Student: The target is a winged helix-turn-helix transcriptional regulator from Tessaracoccus.

Target sequence: MEHVLGYELHRLLWFIDHKANDRLRPHGLTYTQFRILRSIDALSPVTGKDLAAFLLVTPSSMSKSVTRLIDQGFVVDTQLRGVGNIQRLELTRKGKSLLDPIAEELDAVLNHITASSGVDPETLASALRHMTEEFSKISGSITHPAAP

Starting minibinder: GLSDDEIYEIVAKFHKKHIDEFEKIMKDGDDKAFDKYEDRLFDYALKKAGEENKESIKYILMEFSDDPSLYGLMLYMFPDVSEDDD

Predicted structure:
């Protein structure tokens, strides 16, 4: 039997992911790809390996997603000559111009929904961040959000 | 064409039938087996939904390819797909 909190988190995540897709789908993007763009913007320059660990997606899924984002012109690998296989992922101007207005819109929607439920968005974000930190102590790894 | 929910139900039927295979693929980290799983799912969904839904199927499967944990979330959202299996 699922714990009530876990059940509600799963359902909320599904709705967040799929409501964001309505805004992202015309651009050929999924919510996970949007999260990748935001993370590159915040952590740039960054490797796919570090992104996969940060976002808790498999290395294979990250590699496929990054390849698609590069092919679409949203991401570029500025790998340093002679550094071997170490990626340096950065947003292109096209990627950044796409990301900023969509990020603002989706953040506003989520904040509005949270506030409409009677919860202060900043308080909720802090609580979720602290829960993530506590879980990472059990698993031995931690990934901080790219932005508050 | 079919709605996204109707396509998710098709995907859920396939995944539910092959869930032991999927769990082994994820446990082993077998990227080649995962790619073949995705190809089989695409072919299944296209056959069930029809060619007119190809682009919607591609988008939906890209979501799962980007984040395979969504397969588990999908089963919470579509728990009873097998009763209406055609």
């Amino acid at each position: 039997m699922e714990h009530v909190l876990g059940y509600e988190l799963h359902r909320l995540l599904w709705f967040i992911d799929h409501k964001a897709n309505d805004r992202l789908r015309p651009h050929g993007l999924t919510y996970t790809q949007f999260r990748i763009l935001r993370s590159i913007d915040a952590l740039s320059p960054v490797t796919g390996k570090d992104l996969a660990a940060f976002l808790l997606v498999t290395p294979s899924s990250m590699s496929k997603s990054v390849t698609r984002l590069i092919d679409q012109g949203f991401v570029v690998d500025t790998q340093l000559r002679g550094v071997g296989n170490i990626q340096r992922l950065e947003l292109t101007r096209k990627g950044k111009s796409l990301l900023d207005p969509i990020a603002e819109e989706l953040d506003a929607v989520l904040n509005h929904i949270t506030a409409s439920s009677g919860v202060d968005p900043e308080t909720l974000a802090s609580a979720l961040r602290h829960m993530t930190e506590e879980f990472s102590k059990i698993s031995g790894s931690i990934t901080h959000p790219a932005a508050p | 064409g079919l709605s996204d929910d109707e396509i998710y139900e098709i995907v859920a039927k396939f995944h539910k039938k092959h869930i032991d295979e999927f769990e082994k693929i994820m446990k082993d980290g077998d990227d080649k087996a995962f790619d073949k799983y995705e190809d089989r799912l695409f072919d299944y969904a296209l056959k069930k939904a029809g060619e007119e839904n190809k682009e919607s199927i591609k988008y939906i499967l890209m979501e799962f390819s980007d984040d395979p944990s969504l397969y588990g979330l999908m089963l919470y959202m579509f728990p009873d797909v097998s009763e209406d299996d055609d």

Tutor: Every structure and binding effect we discuss is computed, and none is measured.

Student: The first trial makes Y59R and S65D in binder helix 3, and D67E in the following loop. Y59 lies against target N21, R25, L29 and T30, hydrogen bonding to N21 and the L29 backbone. Binder S65 makes a backbone hydrogen bond to target S61, and D67 touches target V57.

Tutor: By the score, this is far inferior to the start. The variant has no reliably predicted placement. Losing the tyrosine's many contacts is a plausible cause, but three edits share the result.

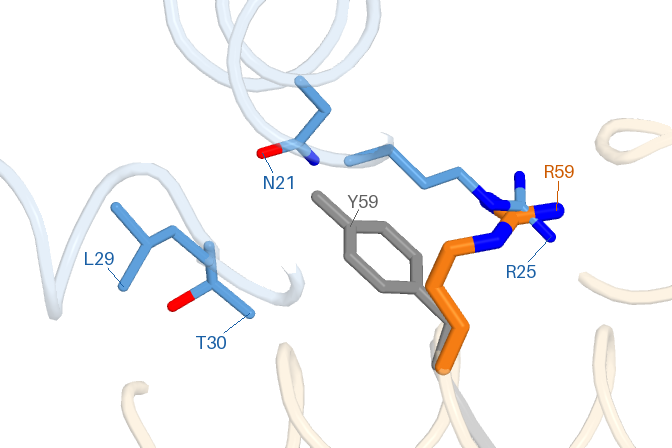
Y59R, with the variant overlaid on the earlier pose, near target N21, R25, L29 and T30; old side chains are gray, new ones orange and target residues blue. Throughout, dashed lines are the polar contacts of just the one model drawn; the text follows the consensus of the predictions, so the two can differ.

Student: Next come P68L, M74V and Y76H in helix 4. P68 grazes target S61, M74 rests on target W14, and Y76 meets target H10 and hydrogen bonds to E2.

Tutor: The variant is inferior by the score. V74 keeps W14, L68 brushes target L56 and T58, and H76 shifts to target Y7. Binder D67 also leaves V57. Several small losses may add up.

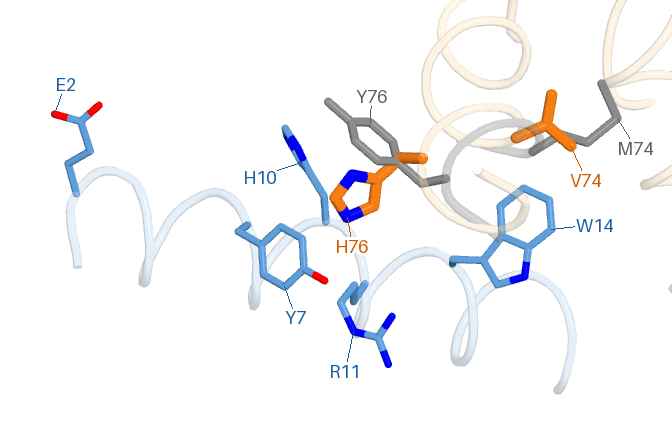
Y76H and M74V beside target E2, Y7, H10 and W14.

Student: What about S56E and M62Y in helix 3, with M77I in helix 4? S56 hydrogen bonds to target R25, M62 touches target T30 and R68, and M77 covers target R11, W14 and F15.

Tutor: That set scores as inferior. E56 forms a salt bridge with R25, and Y62 adds hydrogen bonds to target Q33 and the G28 backbone. But I77 misses F15, and binder D4 and D35 lose salt bridges to target R25 and K64, which may outweigh the gains.

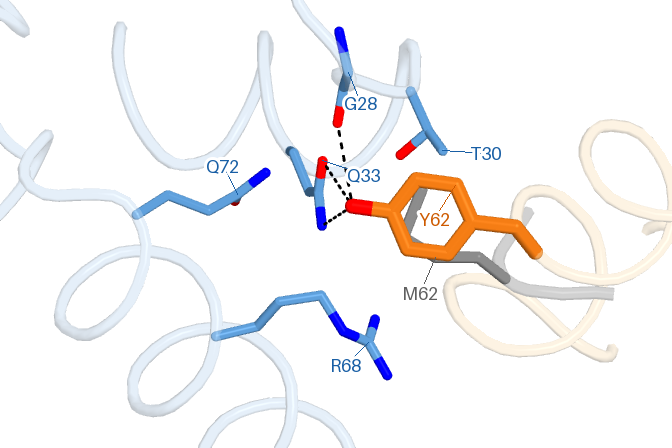
M62Y among target G28, T30, Q33 and R68.

Student: And E63I alone, in helix 3? The glutamate hydrogen bonds to target H18 and N21, touches T30 and sits near D17.

Tutor: It is superior by the score and becomes the incumbent. I63 nestles against N21 and T30, and binder Y59 gains a hydrogen bond to the N21 backbone. Removing a negative charge beside D17 probably repays the lost hydrogen bonds.

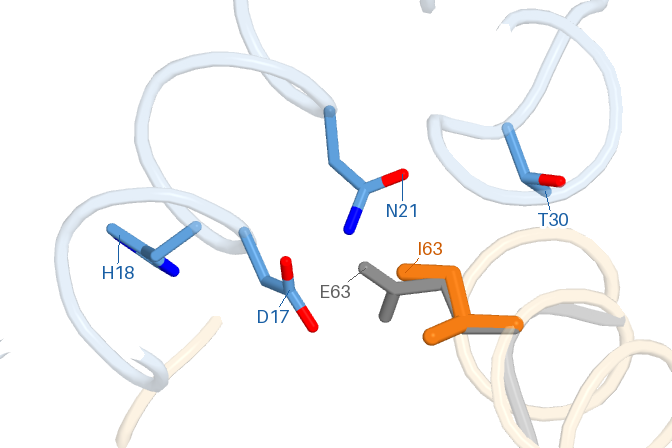
E63I with target D17, H18, N21 and T30.

Student: E38Q, in helix 2, changes a residue that forms a salt bridge with target K64.

Tutor: The score is essentially level, so the incumbent stays. Q38 has no lasting target contact, suggesting that this bridge is dispensable.

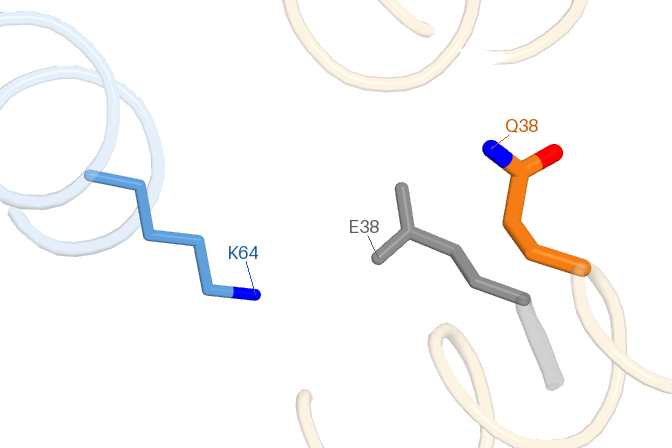
E38Q near target K64.

Student: Now D4S in helix 1, with Y59W. D4 pairs with target R25 but lies near the like-charged D22. Y59 hydrogen bonds to target N21 and L29 while touching R25 and T30.

Tutor: This pair is inferior to the incumbent by the score. S4 loses contact. W59 still lies along the target, but without the tyrosine's hydrogen bonds, and binder S56 and D66 each lose one too. The larger ring may fit poorly, though the missing salt bridge could also matter.

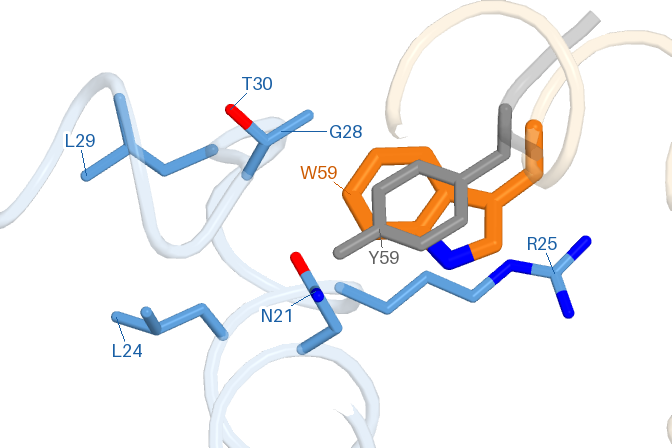
Y59W against target N21, R25, G28, L29 and T30.

Student: P68S and P79R replace two helix 4 prolines. P68 just reaches target S61, and P79 has no regular partner.

Tutor: The score hardly moves, and neither is kept. S68 skims target T58, and R79 skims target M1 and Y7. Both positions seem peripheral.

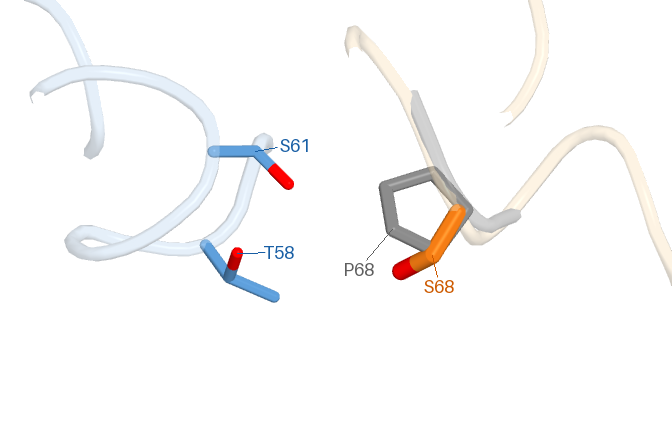
P68S near target T58 and S61.

Student: How about M26E in helix 1 and L70K in helix 4? M26 is away from the target, and L70 only brushes target D17.

Tutor: The score rates this superior, making it the new incumbent. K70 forms a salt bridge with D17 and hydrogen bonds to target T32, while E26 touches nothing on the target. A positive charge facing an aspartate is the likely explanation, although neither edit is tried alone.

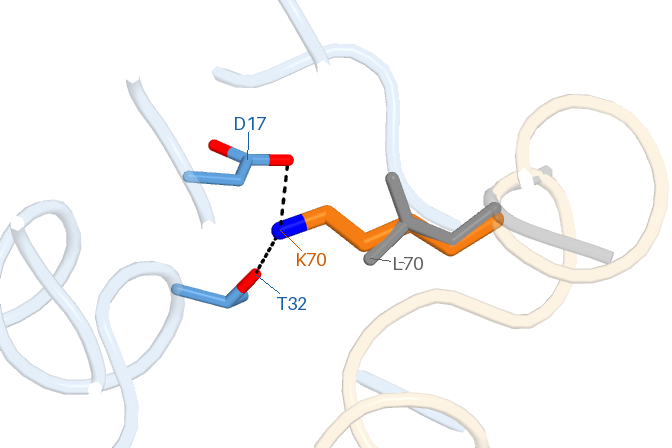
L70K with target D17 and T32.

Student: Then M77E and F78L, in helix 4. Both old residues lean on target W14, and M77 also touches R11.

Tutor: The result is far inferior by the score. E77 moves to target Y7 and H10, L78 loses contact, and binder L73 comes off W14. The tryptophan's broad ring probably needs nonpolar cover, which a carboxylate and a smaller side chain fail to supply.

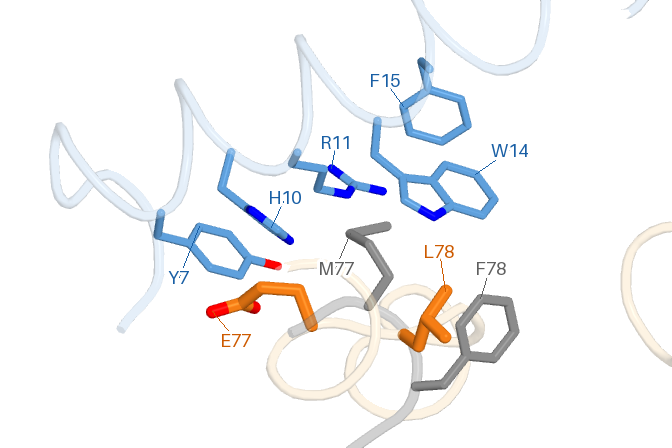
M77E and F78L around target Y7, H10, R11 and W14.

Student: S56Y, M62Y and L73Y bring in three tyrosines. S56 hydrogen bonds to target R25, M62 meets target T30 and R68, and L73, in helix 4, touches target H10, L13 and W14.

Tutor: By the score, they are far inferior. Y73 keeps the same partners, Y56 rests on R25 without the hydrogen bond, and Y62 trades R68 for a hydrogen bond to target Q33. Binder D4, D35 and E38 lose their salt bridges, so the added bulk may displace the binder.

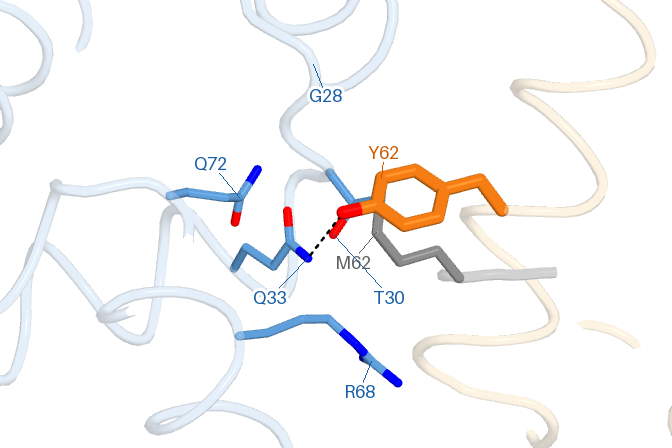
M62Y beside target T30, Q33 and R68.

Student: Next are S56E, P68T and Y76M. S56 has its bond to target R25, P68 grazes target S61, and Y76 touches target Y7 and H10.

Tutor: They score about even with the incumbent, which remains. E56 and T68 make only glancing contacts, and M76 keeps H10. Neither the serine's hydrogen bond nor the ring at 76 appears essential.

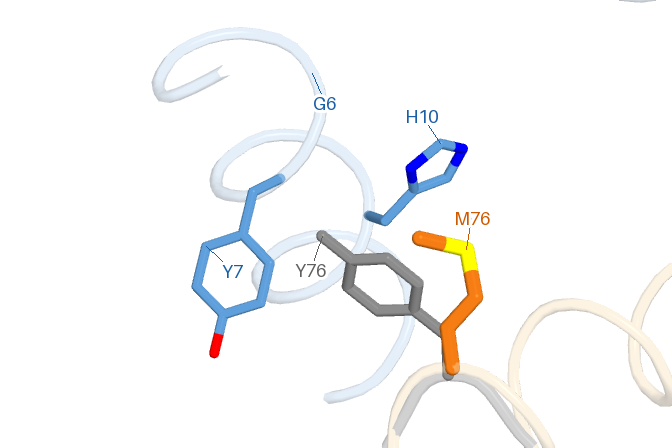
Y76M near target G6, Y7 and H10.

Student: E38R returns to the helix 2 glutamate paired with target K64.

Tutor: This single edit is far inferior by the score. R38 puts a positive charge beside the lysine. Since neutral glutamine is tolerated, repulsion is a likelier cause than the missing bridge.

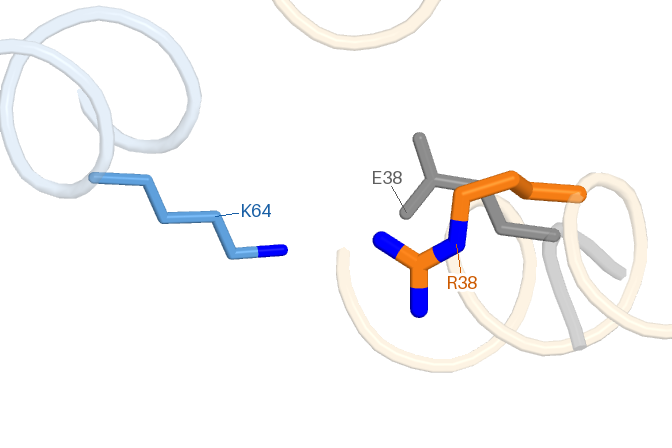
E38R near target K64.

Student: Consider D31P in helix 2, with S56Q and D66E in helix 3. D31 hydrogen bonds to target S60, and S56 to target R25. D66 hydrogen bonds to target T30, Q33 and S65, touches T32 and forms a salt bridge with R68.

Tutor: The score makes this far inferior. P31 loses contact, Q56 hardly reaches R25, and E66 keeps everything but the bond to target S65. The longer acid may upset a close polar fit, or proline may disturb the helix.

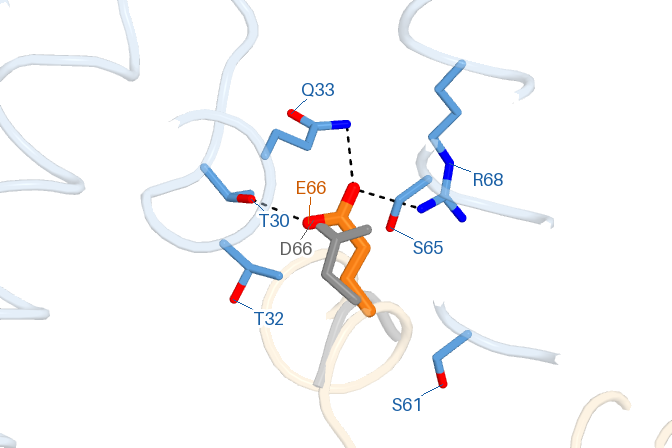
D66E among target T30, T32, Q33, S65 and R68.

Student: What of F34Y in helix 2, with S56D and M62Y? F34 brushes target K64, S56 bonds to target R25, and M62 lies on target T30 and R68.

Tutor: That combination is far inferior by the score. Y34 still only brushes K64, D56 pairs with R25, and Y62 hydrogen bonds to target Q33, while binder D4 and E38 lose salt bridges. Every variant with Y62 fares poorly, so its bulk is suspect, but position 56 always changes with it.

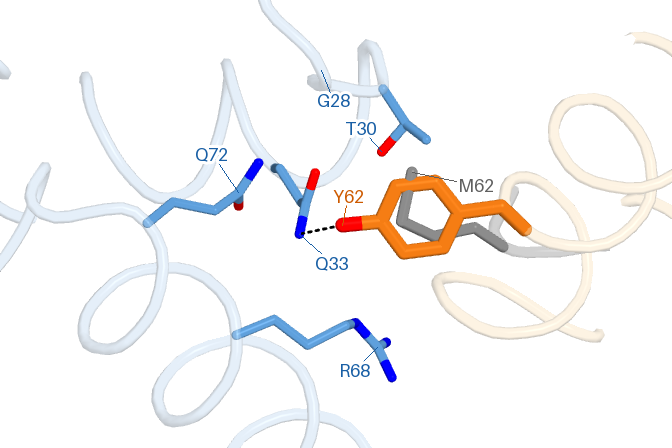
M62Y with target T30, Q33 and R68.

Student: S65E comes alone, in helix 3. The binder's serine makes just a backbone hydrogen bond to target S61.

Tutor: The score shows no real change, so it is not adopted. E65 keeps that bond and adds salt bridges to target K64 and R68. The new contacts do not explain the flat result.

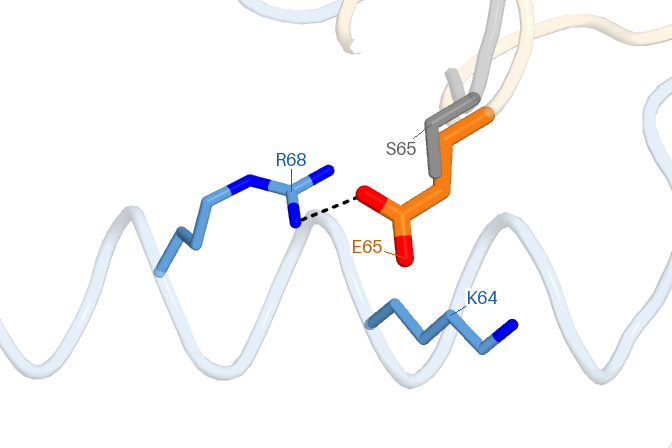
E65, from the S65E edit, beside target K64 and R68.

Student: Now S56G and D66E. S56 bonds to target R25, and D66 engages target T30, T32, Q33, S65 and R68.

Tutor: Together they are far inferior by the score. G56 scarcely meets R25, and E66 again misses target S65. The repeat suggests that aspartate's length matters, though glycine could also loosen helix 3.

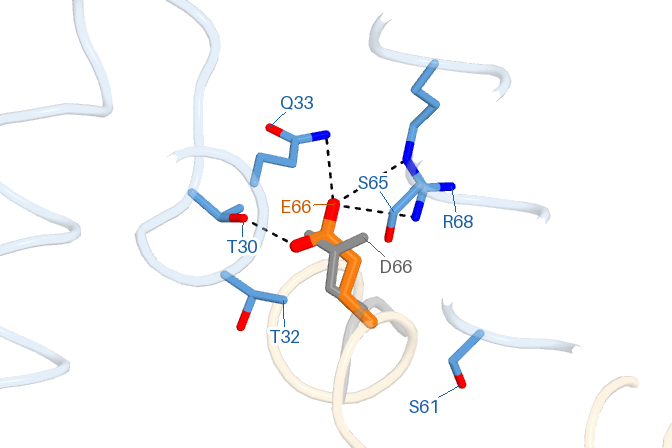
D66E near target T30, T32, Q33, S65 and R68.

Student: And F34Y with Y59R? F34 grazes target K64, while Y59 spans target N21, R25, L29 and T30.

Tutor: This variant scores as far inferior. Y34 loses contact. R59 keeps hydrogen bonds to the N21 and L29 backbones, but rests only on R25, a like charge. Repulsion and lost ring contacts probably hurt, which would also fit the first trial.

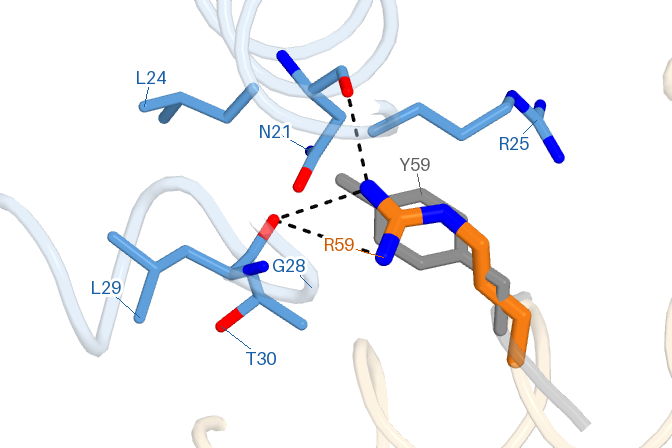
Y59R among target N21, R25, L29 and T30.

Student: F64L and S65E in helix 3 come with P79R in helix 4. F64 and P79 have no stable target contacts, and binder S65 has its backbone bond to target S61.

Tutor: The trio is superior by the score and takes over as incumbent. E65 bridges to target K64 and R68, while L64 and R79 stay clear of the target. S65E alone makes no difference, nor does P79R with P68S, so the gain may come from F64L or the combination. The contacts cannot settle it.

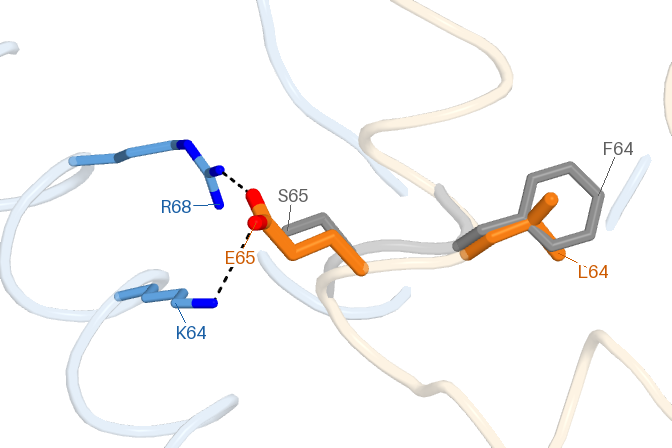
S65E and F64L, with target K64 and R68.

Student: Next, D67Y in the loop and D80Y in helix 4. D67 touches target V57, and D80 has no steady partner.

Tutor: By the score, the pair is far inferior. Y67 still touches V57 and Y80 finds no partner, but binder Y59 loses a hydrogen bond to target N21, and E65 loses its bond to target S61. A bulky ring in the loop may shift helix 3.

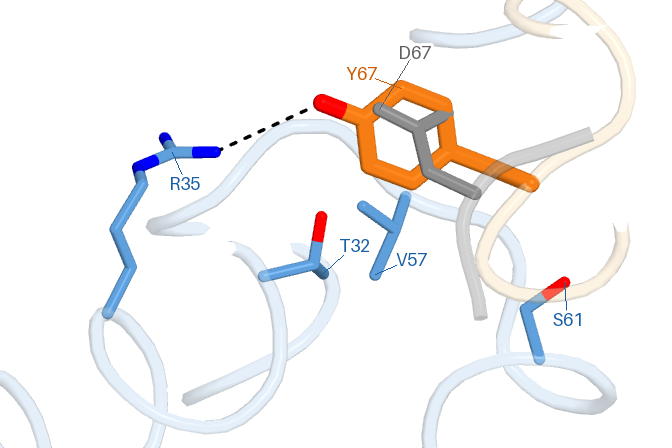
D67Y near target T32, R35, V57 and S61.

Student: Which design is best overall?

Tutor: The incumbent carrying M26E, E63I, F64L, S65E, L70K and P79R. It is far superior to the start by the score, and its interface is confidently predicted.

Final sequence: GLSDDEIYEIVAKFHKKHIDEFEKIEKDGDDKAFDKYEDRLFDYALKKAGEENKESIKYILMILEDDPSKYGLMLYMFRDVSEDDD

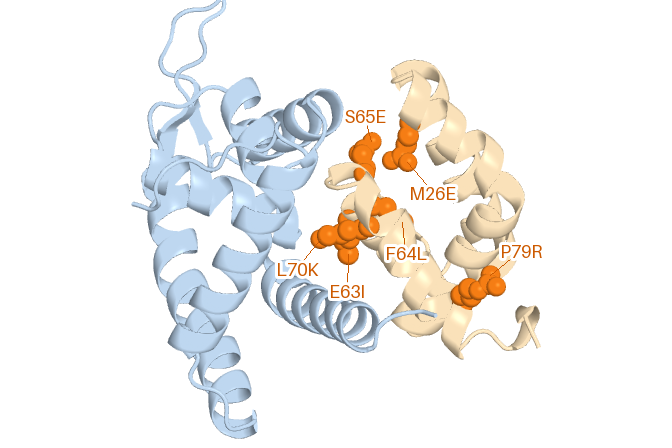
The final complex, with the target pale blue, the binder pale orange and side chains that differ from the start as orange spheres.

Student: So what does this target want from a binder?

Tutor: The predictions favor nonpolar cover for target W14, from binder L73, M77 and F78. Along helix 3, they favor tyrosine at 59 for both packing and hydrogen bonds, methionine at 62, a nonpolar residue at 63, and aspartate at 66 among target T30, Q33, S65 and R68. Near target D17, lysine at binder 70 appears to help, while acids at binder 35 and 65 complement target K64.

They disfavor like charges: a positive residue at binder 38, probably one at 59, and an acid at 63. Extra bulk at 62, 66 or 67 also looks risky, though that evidence comes from combined edits. An added salt bridge alone does not guarantee better predicted binding.